The target is the plasmid stabilization system protein from Aquificae.

Target sequence: MYKLLISEVAEKDLEKFSVDERIFIAEKLKYLAENFEVLKRTKKVKKLQGYDNYYRFIISRKIRAIFETEDNKLIILILRVGKRKDIYKDLDL

Starting nanobody sequence, numbered sequentially along the chain: QLQLVESGGGLVQAGGSMRLSCAASRNILYYNIGWHRQAPGKQRELVAKIDILGTDYADSVKGRFTISRDNTKNTVYLQMNSLKVEDTAVYYCAAYRSISPTPYWGQGTQVTVSS

Backbone model:
Amino acid sequence: MYKLLISEVAEKDLEKFSVDERIFIAEKLKYLAENFEVLKRTKKVKKLQGYDNYYRFIISRKIRAIFETEDNKLIILILRVGKRKDIYKDLDL
Amino acid sequence: QLQLVESGGGLVQAGGSMRLSCAASRNILYYNIGWHRQAPGKQRELVAKIDILGTDYADSVKGRFTISRDNTKNTVYLQMNSLKVEDTAVYYCAAYRSISPTPYWGQGTQVTVSS
């Protein structure tokens, strides 16, 4: 199972969601951490072109997470959480 | 700027139960939250922790203590059962971001277990 870390930016992103949405998102992020190797072979997880080990995870129809991995250390770092229409506009690499 | 306030401590007889509360000034769902304790003359030690992945306990309290949270109240609890004199300590709530080693601390609440 991967260790799950939440970046400062993603923490601020999460504050924009309701309490119920945050609980739902937390359940999905836990599911990602527990099942990453399987999920990366599905449409739920897509590797982002132009980035080393950056991925997009589908949380719901409207909600996405951007994360990076350190596979040698079994670490998933959540970089952003947001609406699918907005998730890429402030991504800084 | 995150503030933590512990409550629920006091005097209890050995074998008894007590519940500590840690109220946070903002949402802490995605923080790592821990209960630590410090007995006189000893170093502060972690007794229980909770994050979105689950819970973990020090061996000395497994089966007797339960950490839990109410995400709607920004509050974390420590239920302490089968208390022993050795559990006597000041209990501190700590919260930290998953990526930072520097926690926010509460002021502590005294737990005294008498025989």

All structures and binding effects here are computed predictions, and none has been measured.

Q: Does Ile52→Val, in the binder's CDR2 loop, leave binding unchanged?

A: No, predicted binding goes down against the reference, meaning the best design so far, here the starting nanobody. Valine keeps isoleucine's branched, hydrophobic character but is one carbon smaller. Neither design is placed reliably on the target, so the drop cannot be traced to a contact.

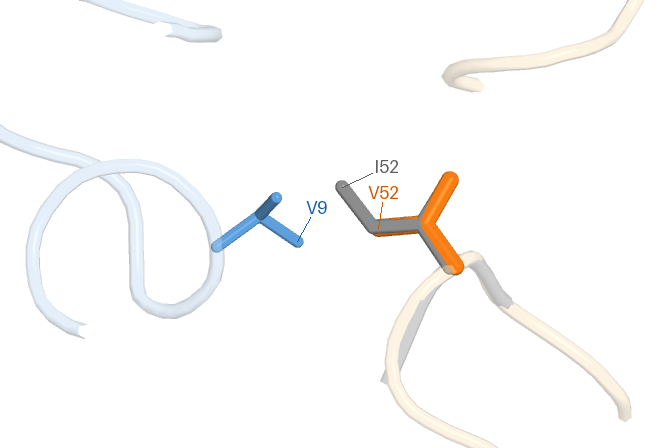
Ile52→Val near target Val9, with the old binder laid onto the new pose, the old side chain in gray, the new in orange and target residues in blue. Only one of the repeated predictions is pictured each time, with dashes for its possible hydrogen bonds; some don't hold up in repeat predictions, and the text doesn't count them.

Q: How should the candidate with Ile99→Lys, in CDR3, rank against the reference?

A: Below it, by prediction. A hydrophobic side chain becomes a flexible, positively charged one, but without a dependable pose for either design, its partners are unknown.

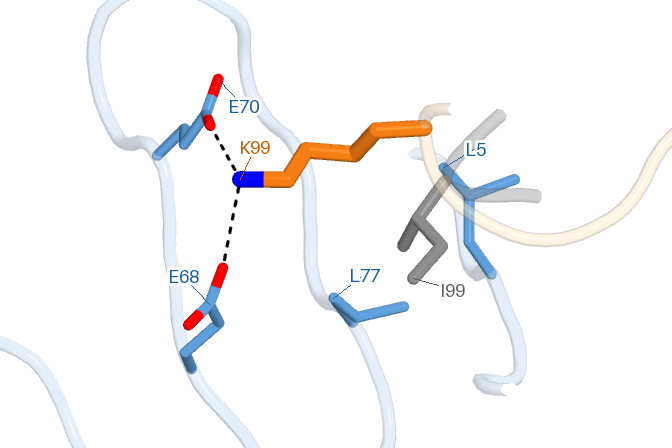
Ile99→Lys with target Leu5, Glu68, Glu70 and Leu77, the old binder laid onto the new pose.

Q: Does Ile52→Trp compromise recognition of the target?

A: Yes, modelled recognition is compromised. This replacement puts a bulky double ring in CDR2. The binding geometry remains uncertain, so crowding is only a possible explanation.

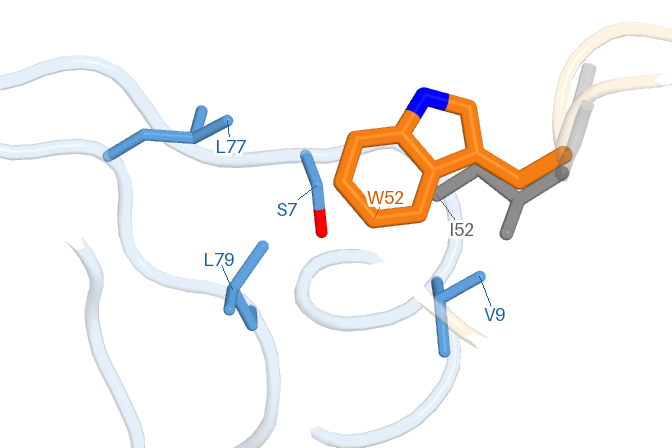
Ile52→Trp with target Ser7, Val9, Leu77 and Leu79, the old binder overlaid on the new pose.

Q: Could you help me understand how Ile52→Phe affects recognition?

A: Recognition is predicted to suffer, again with no trustworthy pose. One smaller side chain and two aromatic ones all trail isoleucine, which suggests that its size and shape suit this position.

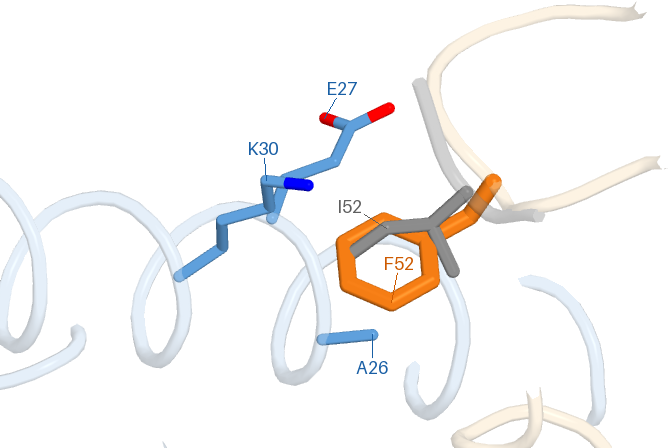
Ile52→Phe with target Ala26, Glu27 and Lys30, the old binder overlaid on the new pose.

Q: Would Arg26→Asn, in CDR1, strengthen the binder's grip?

A: No, it weakens the predicted grip. The loop trades a long, positive side chain for a short, neutral amide. Neither version docks convincingly enough to show why that matters.

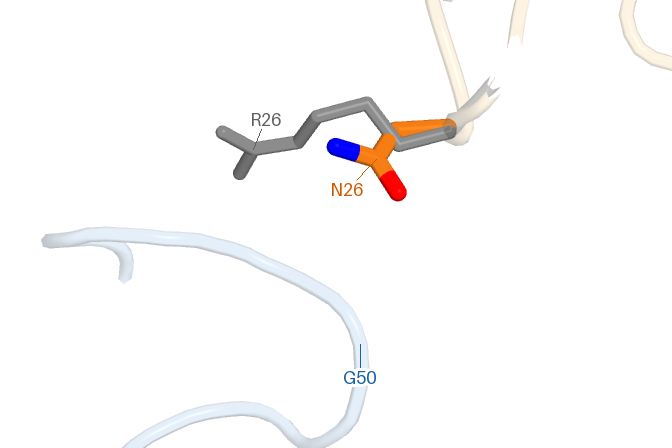
Arg26→Asn near target Gly50, the old binder superimposed on the new pose.

Q: Does Tyr30→Gln, also in CDR1, leave binding unchanged?

A: No, computed binding goes down. Glutamine can still form hydrogen bonds but lacks tyrosine's broad aromatic face. The ring may be useful, although the poses are too uncertain to show how.

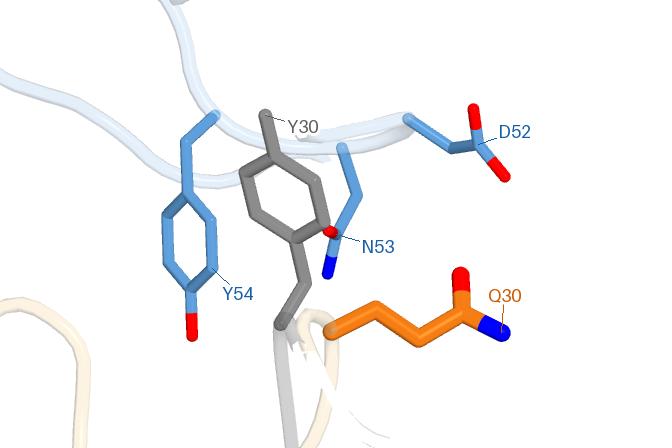
Tyr30→Gln with target Asp52, Asn53 and Tyr54, the old binder superimposed on the new pose.

Q: Where does Tyr30→Asn + Leu53→Trp rank against the reference?

A: Below it in predicted binding. CDR1 loses an aromatic side chain while CDR2 gains one. Their effects cannot be separated, and there are no reliable contacts to consult. The starting nanobody remains the reference.

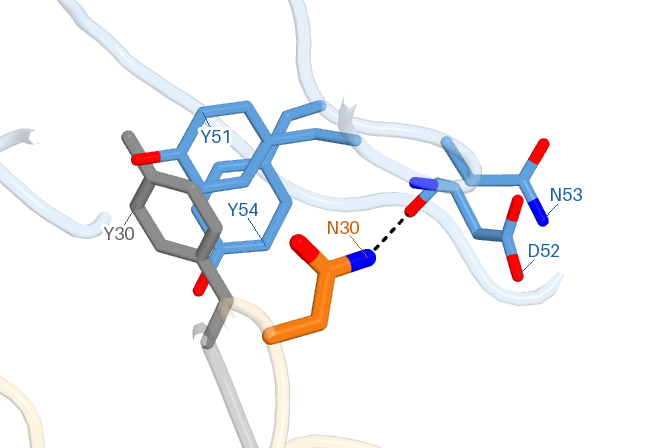
The Tyr30→Asn replacement with target Tyr51, Asp52, Asn53 and Tyr54, the old binder laid onto the new pose.

Q: Does Asn27→Asp, in CDR1, compromise recognition of the target?

A: No, predicted recognition improves greatly. The binder goes from an uncertain placement to a well-defined one, in which its Asp27 forms a salt bridge with Arg22 on a target helix. Aspartate is nearly the same size as asparagine, so the negative charge is the likely cause, perhaps by anchoring the loop. This candidate becomes the reference.

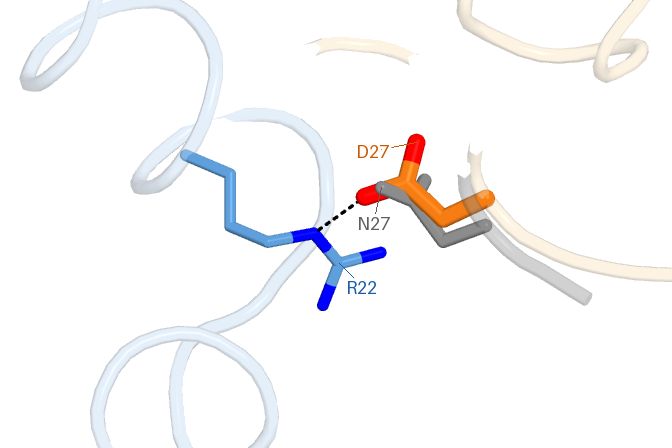
Asn27→Asp beside target Arg22.

Q: I wonder what Ser98→Val, in CDR3, does to recognition?

A: Modelled recognition suffers badly. In the reference, binder Ser98 rests against Leu5 on a target strand and hydrogen-bonds to the backbone of the neighbouring Ile6. With valine, the binder no longer has a reliable pose. A branched side chain without a hydroxyl may fit poorly so close to the strand's polar backbone. Serine stays.

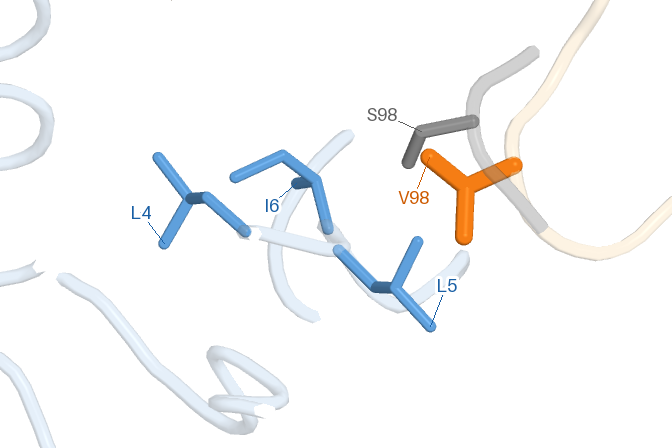
Ser98→Val with target Leu4, Leu5 and Ile6.

Q: Would Leu29→Trp, in the binder's CDR1, strengthen its grip?

A: No, the expected grip is far weaker. Binder Leu29 nestles against Arg22, Ile23 and Ala26 on the target helix, whereas the tryptophan candidate cannot be placed with confidence. Its large, rigid rings probably need more room than this patch offers, so leucine is kept.

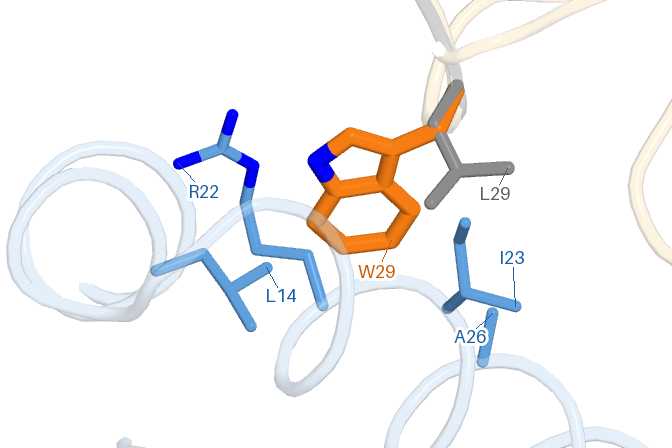
Leu29→Trp with target Leu14, Arg22, Ile23 and Ala26, the candidate laid onto the earlier design's pose.

Q: Does Tyr30→Phe leave binding unchanged?

A: No, predicted binding goes up. Binder Tyr30 lies against target Ile6, Leu14 and Ala26, and hydrogen-bonds to the backbone of target Arg22 and Ala26. Phenylalanine gives up those bonds but keeps the packing. In this hydrophobic patch, burying a hydroxyl may cost more than its bonds repay. A preference for a nonpolar ring would also fit the earlier drop with glutamine. Phe30 joins Asp27 in the reference.

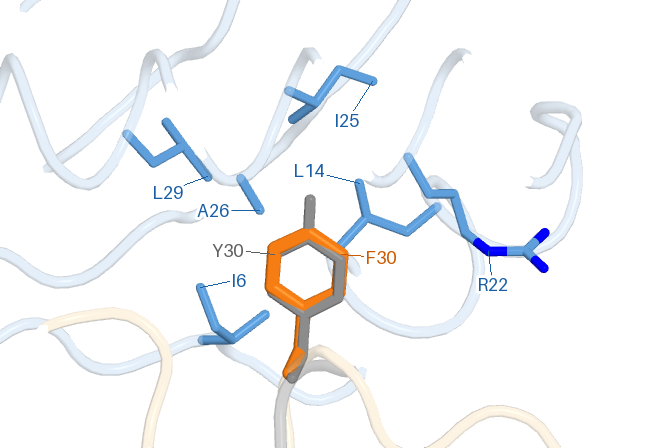
Tyr30→Phe with target Ile6, Leu14, Arg22, Ile25, Ala26 and Leu29.

Q: How should Asp27→Glu be ranked against the reference?

A: Below it in computed binding. Both acids touch target Arg22 and form a salt bridge with it, so the contacts do not explain the difference. Glutamate's longer, more flexible side chain may be costlier to hold in place. Asp27 stays.

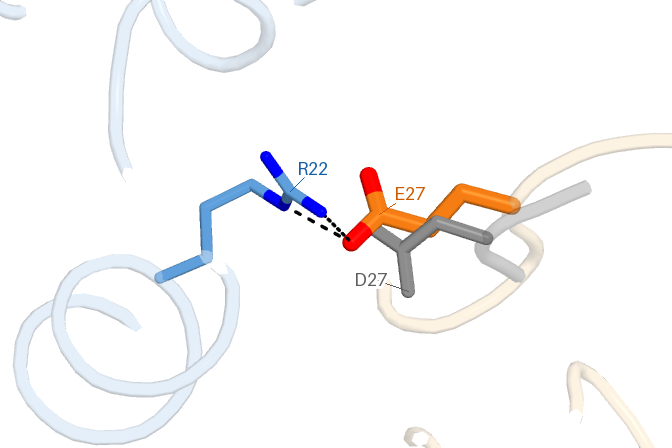
Asp27→Glu beside target Arg22.

Q: Does Tyr31→Met + Ile33→Val compromise recognition?

A: No, recognition is predicted to improve. Neither CDR1 position touches the target consistently, before or after. Elsewhere, binder Phe30 gains contact with target Arg22, while binder Ile99 loses contact with target Leu5. The smaller side chains may let the loops settle differently, but neither replacement can be credited alone. Both enter the reference.

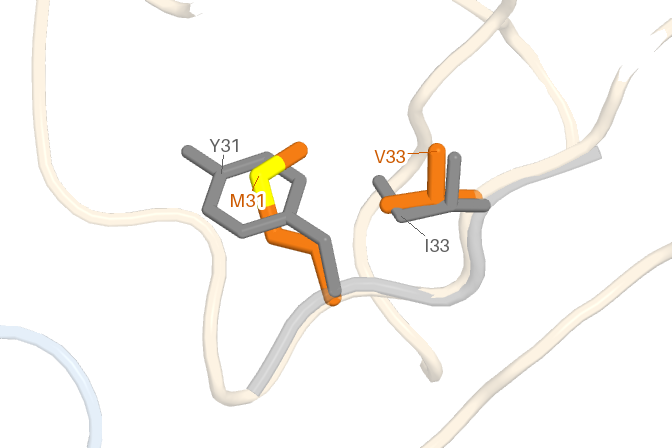
Tyr31→Met + Ile33→Val, with no target residue close enough to be drawn.

Q: Could you explain the effect of Ser98→Asn on recognition?

A: Predicted recognition suffers. Like serine, asparagine touches target Leu5 and hydrogen-bonds to the backbone of target Ile6, and it adds a bond to the backbone of target Leu4. These contacts alone do not account for the decline. Fitting the larger amide beside the strand may cost more than the added bond returns, and the reference keeps serine.

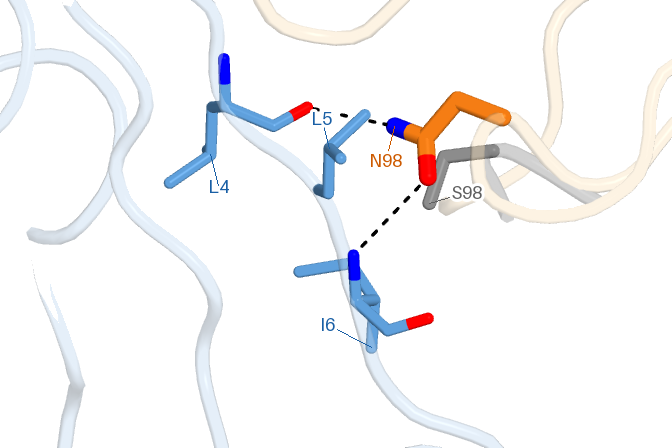
Ser98→Asn with target Leu4, Leu5 and Ile6.

Q: Would Ser98→Arg tighten the binder's hold on the target?

A: No, the modelled hold is much weaker. Arginine still touches target Leu5, but it loses the backbone bond to target Ile6 and brings a positive charge close to target Lys3. Binder Arg97 also loses its salt bridge with target Glu8, although binder Ile99 picks up contact with target Leu77. Repulsion probably contributes. Since valine and asparagine also fall short, this position appears to need something both small and polar. The reference is unchanged.

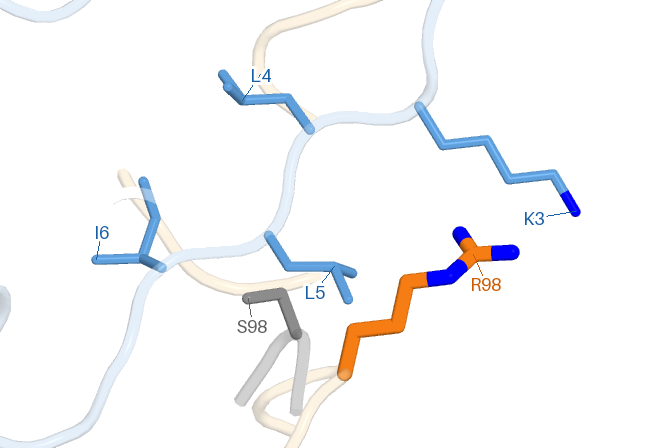
Ser98→Arg with target Lys3, Leu4, Leu5 and Ile6.

Q: Does Phe30→Met + Ile52→Trp leave binding unchanged?

A: No, predicted binding falls sharply. In the reference, binder Phe30 sits among target Ile6, Leu14, Arg22 and Ala26, while binder Ile52 meets target Leu4. With both replaced, the pose becomes unreliable. Losing the ring at 30 and adding bulk at 52 could each do harm. Ile52→Trp alone is unfavorable in the starting nanobody, but methionine at 30 is never tried alone, so its share is unknown. Neither replacement is kept.

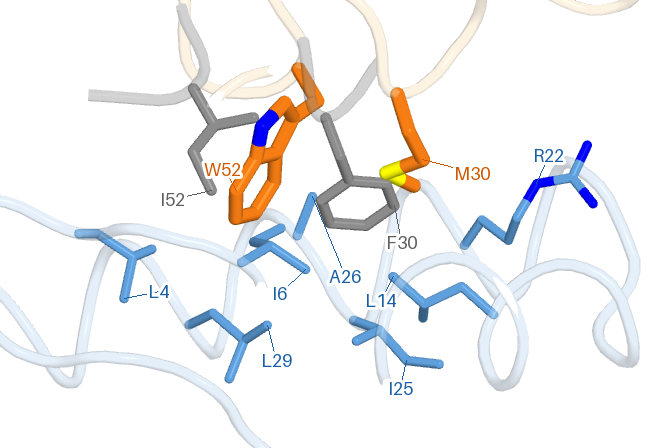
Phe30→Met + Ile52→Trp with target Leu4, Ile6, Leu14, Arg22, Ile25, Ala26 and Leu29.

The best candidate overall carries Asn27→Asp + Tyr30→Phe + Tyr31→Met + Ile33→Val. It ranks far above the starting nanobody in predicted binding, and its interface is modelled with confidence.

Final sequence: QLQLVESGGGLVQAGGSMRLSCAASRDILFMNVGWHRQAPGKQRELVAKIDILGTDYADSVKGRFTISRDNTKNTVYLQMNSLKVEDTAVYYCAAYRSISPTPYWGQGTQVTVSS

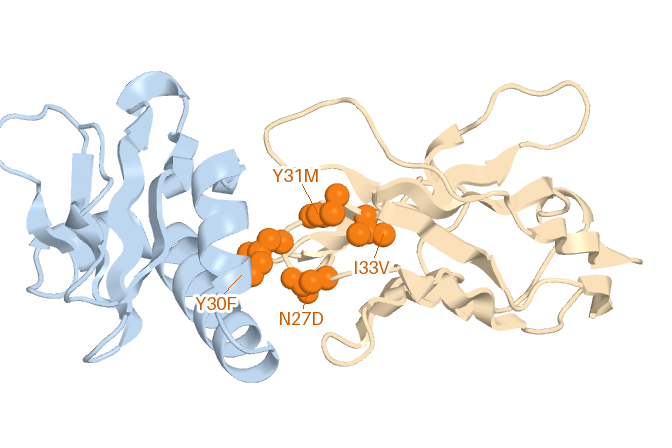
The whole final complex, with the target in pale blue, the binder in pale orange and the side chains that differ from the start as orange spheres.

The predictions favor a binder that engages both the target helix carrying Arg22 and the strand running from Lys3 to Ile6. In CDR1, that means a short acid at 27 to pair with target Arg22, leucine at 29 against the helix, and a nonpolar aromatic ring at 30 for the patch around target Ile6, Leu14 and Ala26. Binder Met31 and Val33 are favored as a pair, apparently through an indirect effect.

Along the strand, the predictions favor isoleucine at binder position 52, against target Leu4, and a small, polar serine at 98, bonded to the backbone of target Ile6. Binder Ile99 lies against target Ser7 and Glu8, and binder Leu53 against target Lys3, Leu4 and Lys30. Two unvaried binder residues complete the modelled interface: Arg97 forms salt bridges with target Glu8 and Glu11, and framework Asn71 touches target Ile23.

On the binder, the predictions argue against bulky aromatics at 29 or 52, a smaller side chain at 52, a neutral amide or longer acid at 27, a polar amide at 30, asparagine at 26 and lysine at 99. They also disfavor enlarging position 98, especially with a branched hydrophobic side chain or a positive charge beside target Lys3.